Biochemist: What does the starting design look like, and how does it sit? The target is an Fe-S oxidoreductase from Desulfovibrionales, and the binder is a 91-residue minibinder.

Target: MKTPRAFSCRMCGHCCQGTGGIVVSPEEQQRLCHFLELDLTAFQKQYTHLTSSKRIIKSDASGYCIFFKKDTGCSVHEAKPDVCRAWPFFRGNLLDPTSWEMAQDYCPGICPKVPHAEFVRQGLIYLKEHGLIHHQDLDANALKVSDIKSP

Starting binder: QRIIEVLVRILIIYGYFDPDEREDMVEILEENVDDDDDDDDDDDDDFDELLDVAVQVVIDIMEESNSFHPFNEKFQIKYFKRLIKKMLKQQ

Structural biologist: The structures and binding changes here are all computed, with none confirmed by measurement. On the binder's first helix, I13 and Y14 meet target R91, G92, L95, D96 and S99. A binder loop sets F68, P70 and F71 against a largely hydrophobic patch including target V83, W87 and F90. The binder's fourth helix follows target T98, M102, D105 and Y106.

Biochemist: How does F75I + Y79F compare with the start?

Structural biologist: It probably outperforms it, and becomes the running best. Binder I75 keeps the contact with target Y106 using a smaller side chain. Without its hydroxyl, binder F79 loses a hydrogen bond to the target's S99 backbone and rests against S99 and M102. Nonpolar packing may suit this surface, though either mutation could be responsible.

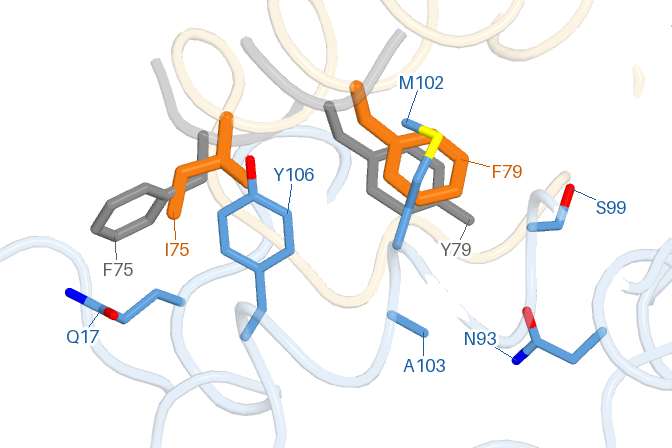
F75I + Y79F, with old side chains gray, new ones orange, and target residues including S99, M102 and Y106 blue. Only one of the repeated predictions is pictured each time, with dashes for its possible hydrogen bonds; the discussion ignores those that don't recur across predictions.

Biochemist: Where does K86Q + M87N land relative to the running best?

Structural biologist: Below it, by prediction. Binder Q86 still touches target T98, but N87 loses methionine's faint contact with target D96. Elsewhere, binder Y16 leaves target N141. These small changes don't clearly explain the drop.

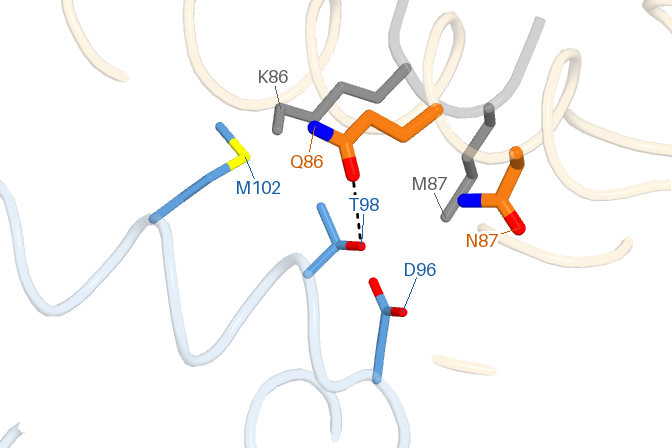
K86Q + M87N beside target D96, T98 and M102.

Biochemist: Suppose someone swaps in P70G + N72T. Is that an upgrade?

Structural biologist: No, a predicted downgrade. Binder P70 nestles against target C15 and W87, whereas glycine makes no lasting contact and probably loosens the loop. Binder T72 meets target Q17 more firmly than asparagine does, apparently without compensating.

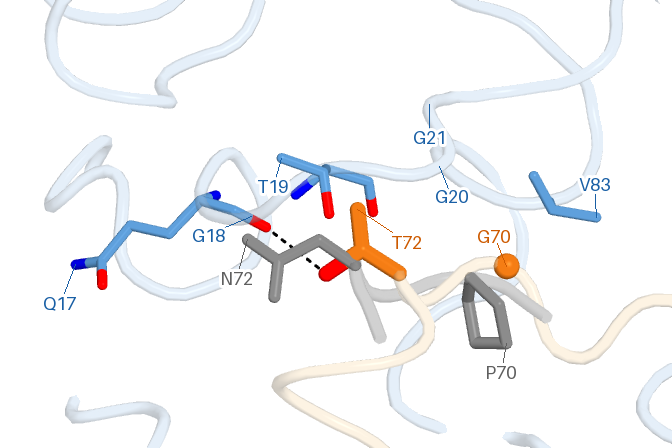
P70G + N72T near target Q17, G18 and T19, with the old binder laid onto the new pose.

Biochemist: Does I13P + E73L improve the fit?

Structural biologist: No, predicted binding is far worse, and the mutant has no reliable placement. In the running best, binder I13 touches target L95 and hydrogen-bonds through its backbone to target R91, while binder E73 touches target T19. Proline could distort the first helix, but its effect isn't separated from leucine's.

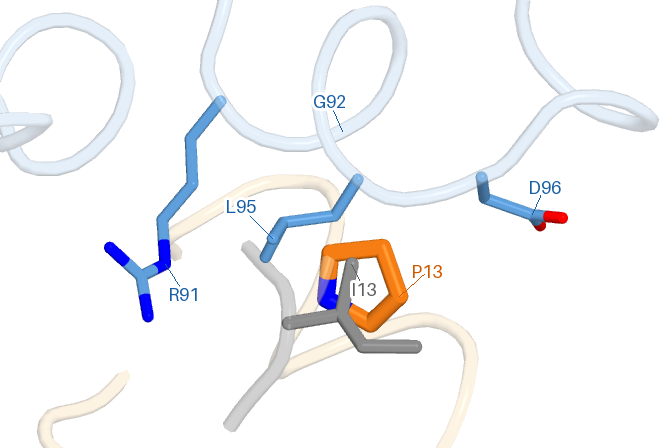
I13P beside target R91, G92 and L95.

Biochemist: Evaluate Y14F + K86V against the running best.

Structural biologist: It probably matches it, so neither mutation is kept. Binder F14 stays against target G92 but loses the hydrogen bond to target S99, and binder V86 preserves the contact with target T98. The hydroxyl seems dispensable, though new backbone hydrogen bonds elsewhere may mask a cost.

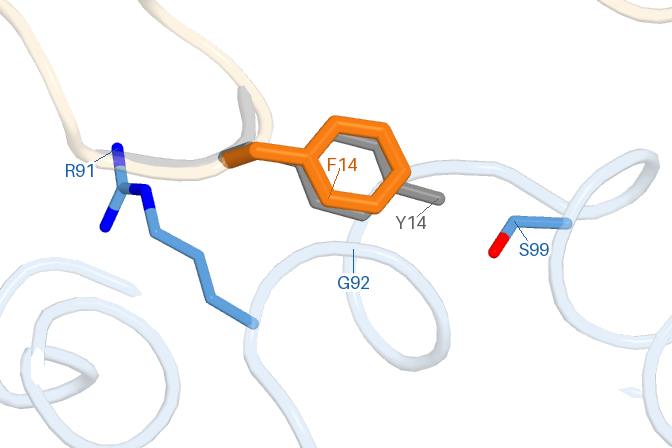
Y14F beside target R91, G92 and S99.

Biochemist: Where does the Y14H + S65R mutant land?

Structural biologist: On par in the predictions, so the running best stands. Like tyrosine, binder H14 touches target G92 and hydrogen-bonds to S99. Binder R65 only grazes target K54 and N141, as serine does, so little changes.

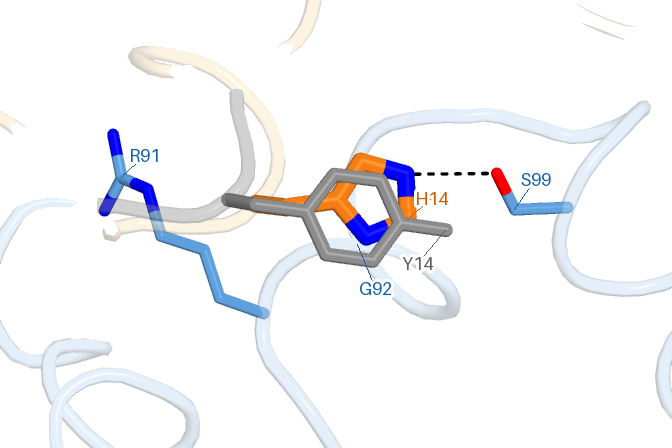
Y14H beside target R91, G92 and S99.

Biochemist: Would F68K + F71I be an upgrade?

Structural biologist: No, a large predicted downgrade, with no trustworthy bound arrangement. The mutations remove binder F68's ring from target I22, V83 and F90, and binder F71's from target W87 and Y106. Putting a charge on a greasy patch could be costly, as could losing aromatic packing.

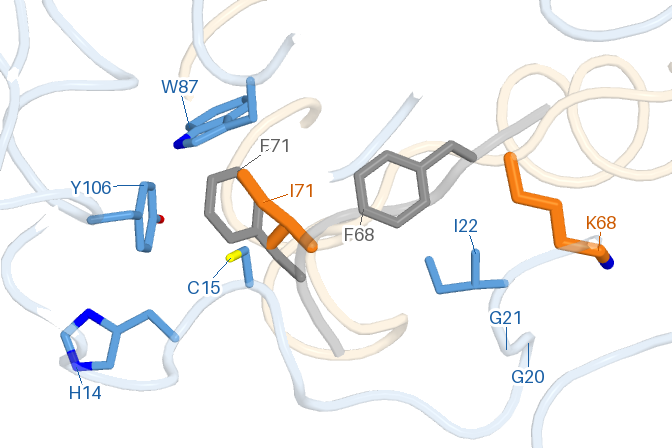
F68K + F71I near target I22, W87 and Y106.

Biochemist: Does Y14K + Q90N improve complementarity?

Structural biologist: No, predicted binding is about unchanged, and neither is kept. Binder K14 gives up target G92 but still hydrogen-bonds to S99, and shortening binder Q90 loses only a marginal contact with target T98. Position 14 apparently doesn't require a ring.

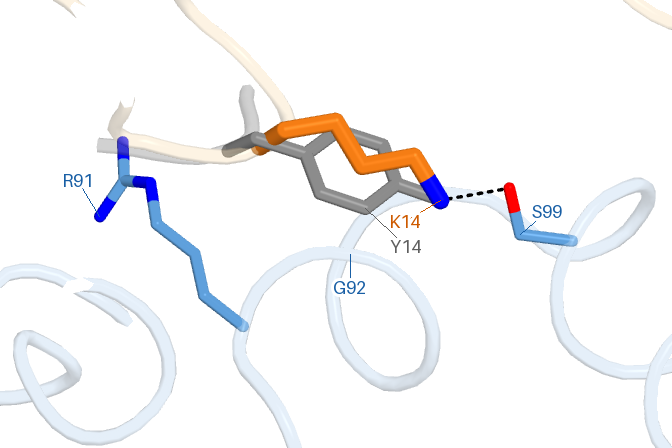
Y14K beside target R91, G92 and S99.

Biochemist: How does F71G + R82L affect the binder?

Structural biologist: It probably underperforms the running best. Binder G71 loses target W87 and Y106, merely brushing the target loop around C15. Binder L82 still meets target M102 but cannot form arginine's salt bridge with target D105. Either loss could matter.

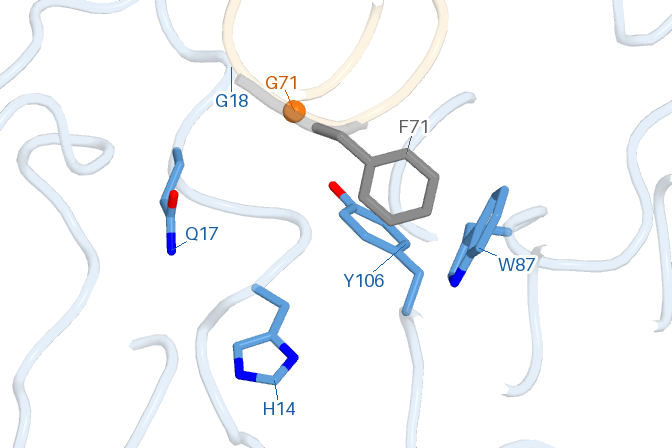
F71G near target H14, W87 and Y106.

Biochemist: Where does E64D + R82W fall relative to the running best?

Structural biologist: Far below it in the predictions, which cannot place it confidently. Binder E64 only skims target K54, whereas binder R82 lies along target M102 and pairs with D105. That makes the bulky, uncharged tryptophan the likelier cause, though it isn't isolated.

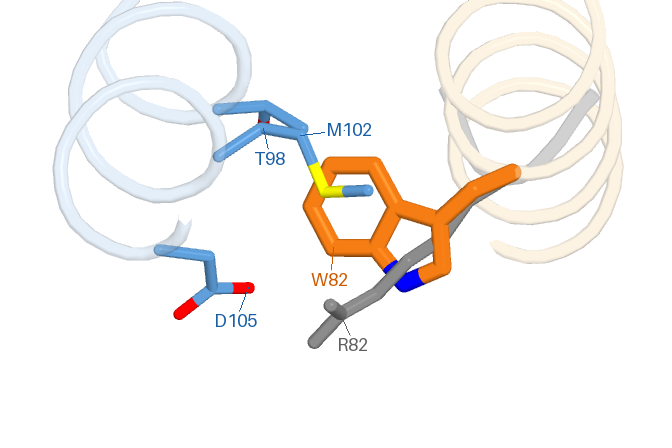
R82W beside target T98, M102 and D105.

Biochemist: Suppose D18N + I75F goes in. Does that help?

Structural biologist: No, it is a predicted downgrade. Binder position 18 has no stable target contact either way, and F75 touches target Y106 just as isoleucine does. This reversal hints that isoleucine fits better at 75, although the contacts don't show why, and D18N could act indirectly.

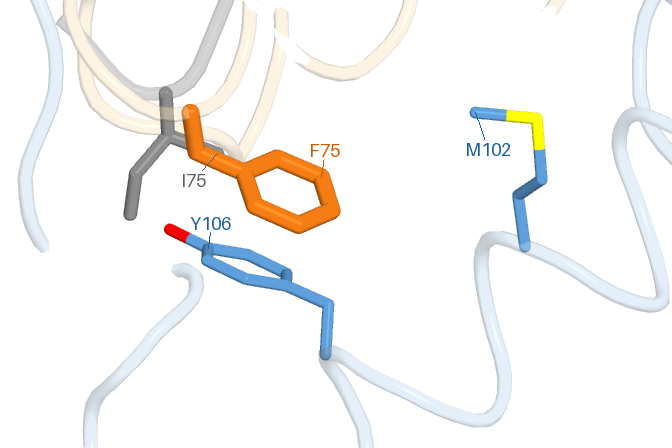
I75F beside target M102 and Y106.

Biochemist: Does K86E + M87K make the interface more complementary?

Structural biologist: Yes, predicted binding improves, and both mutations join the running best. Binder M87 scarcely reaches target D96, but K87 forms a salt bridge with it, while binder E86 keeps the contact with target T98. The new charge pair is a plausible reason, though E86 may contribute.

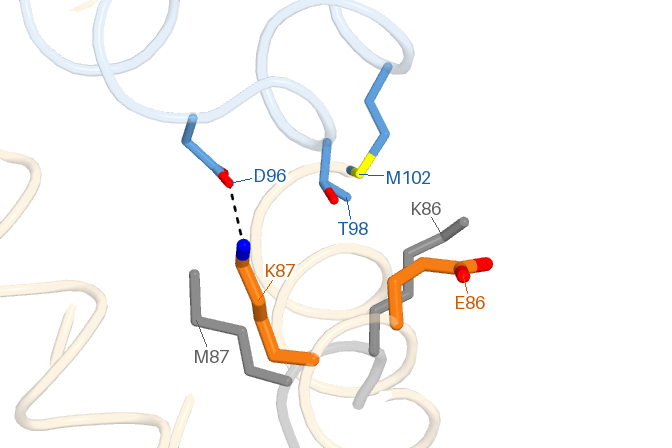
K86E + M87K beside target D96, T98 and M102.

Biochemist: Evaluate E64K + F68P against that design.

Structural biologist: It probably outperforms it, and both are carried forward. Binder F68 spreads across target G18, G21, I22, V83 and F90, while P68 sits against target G20 and V23. Binder K64 only comes within grazing distance of target K54. Nearby, binder E63 gains contact with target G20, and binder S67 with target A140. Proline may shape the loop so its neighbours fit better, but it can't take sole credit.

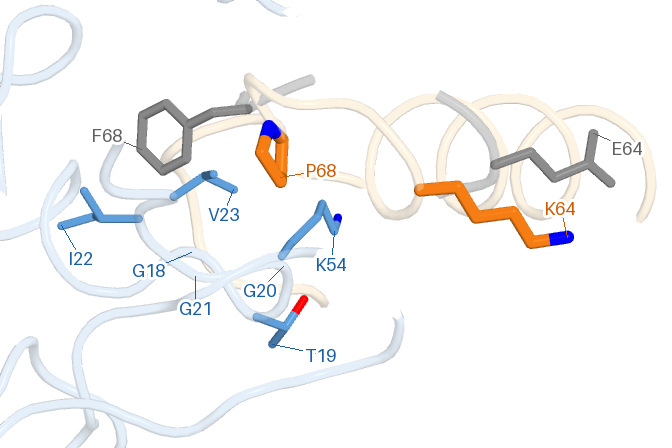
E64K + F68P near target G20, V23 and K54.

Biochemist: Where does S65H + S67L land?

Structural biologist: Far below the running best, by prediction. Binder position 65 loses its backbone hydrogen bond to target K54. Binder L67 touches target N141 and A142 but lacks the hydroxyl that bonds serine to their backbone. Binder N66 also loses its bond to target L138. This stretch seems to rely on closely fitted hydrogen bonds.

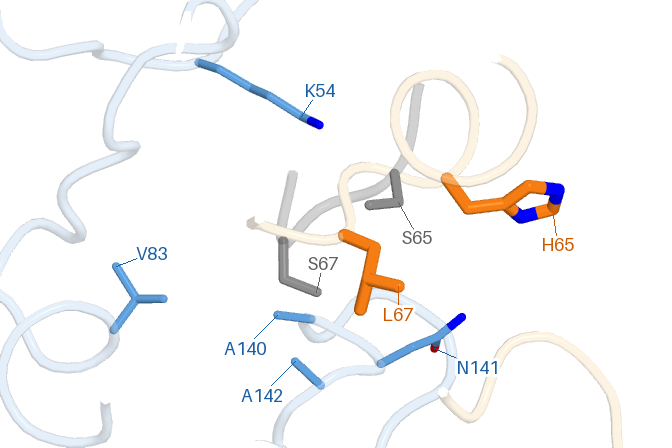
S65H + S67L near target K54, N141 and A142.

Biochemist: Would swapping in I13S + N66T be an upgrade?

Structural biologist: No, a large downgrade is predicted. Binder S13 keeps the backbone bond to target R91 but loses isoleucine's hydrophobic contact with target L95. Binder T66 bonds to target K54 in place of the L138 backbone, and binder Y14, Y16 and E63 each lose some packing. Either mutation might unsettle the wider interface.

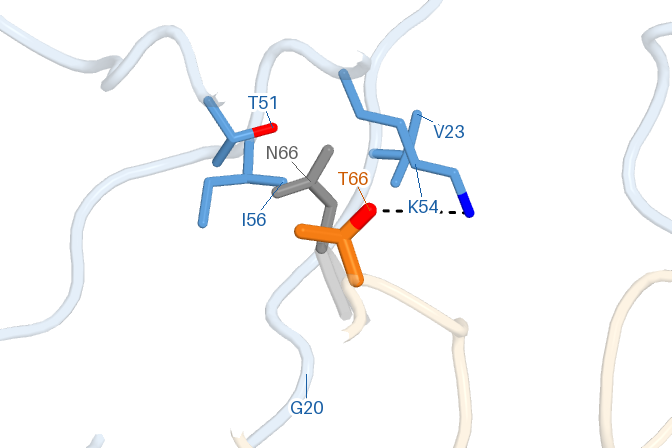
N66T near target V23 and K54, with the old binder laid onto the new pose.

Biochemist: Does Y14F + N66L improve the fit?

Structural biologist: No, predicted binding worsens. Binder F14 still lies against target G92 and S99, without the hydrogen bond. Binder L66 loses the bond to target L138's backbone and only brushes target V23 and V83. Since Y14F appears tolerated alongside K86V, suspicion falls on losing asparagine's amide.

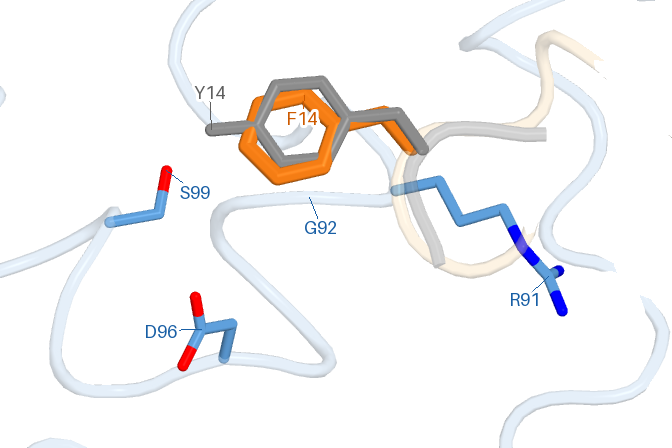
Y14F beside target G92, D96 and S99.

Biochemist: Which design comes out best overall?

Structural biologist: The one carrying E64K + F68P + F75I + Y79F + K86E + M87K. It is predicted to bind far better than the start, with a confidently modelled interface.

Final binder: QRIIEVLVRILIIYGYFDPDEREDMVEILEENVDDDDDDDDDDDDDFDELLDVAVQVVIDIMEKSNSPHPFNEKIQIKFFKRLIKEKLKQQ

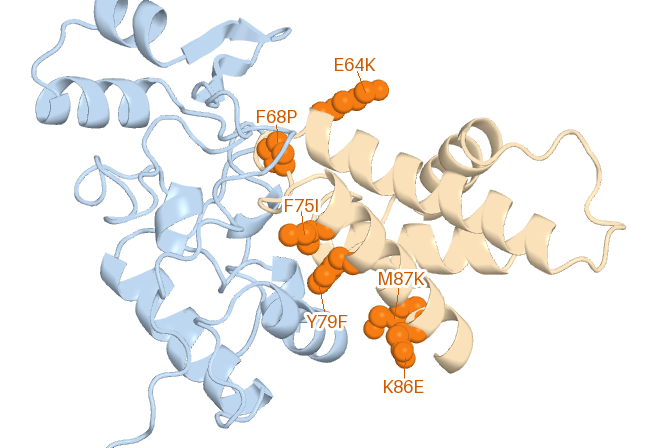
The final complex, with the target pale blue, the binder pale orange, and side chains that differ from the start as orange spheres.

Biochemist: So what does this target want from a binder?

Structural biologist: The mutations come in pairs, so individual preferences are inferences. The predictions favor hydrophobic binder side chains at several sites: I13 against target L95, P70 and F71 around target W87, and I75 and F79 along target Y106 and M102. They favor positive charges at binder 82 and 87, facing target D105 and D96. In the binder loop, they favor small polar residues at 65 to 67, hydrogen-bonding to target K54 and the backbone of target L138, N141 and A142, followed by proline at 68.

Binder positions 14 and 86 look more forgiving. The predictions argue against proline or serine at binder 13, glycine at 70 or 71, leucine at 66 or 67, and giving up the salt bridge at 82.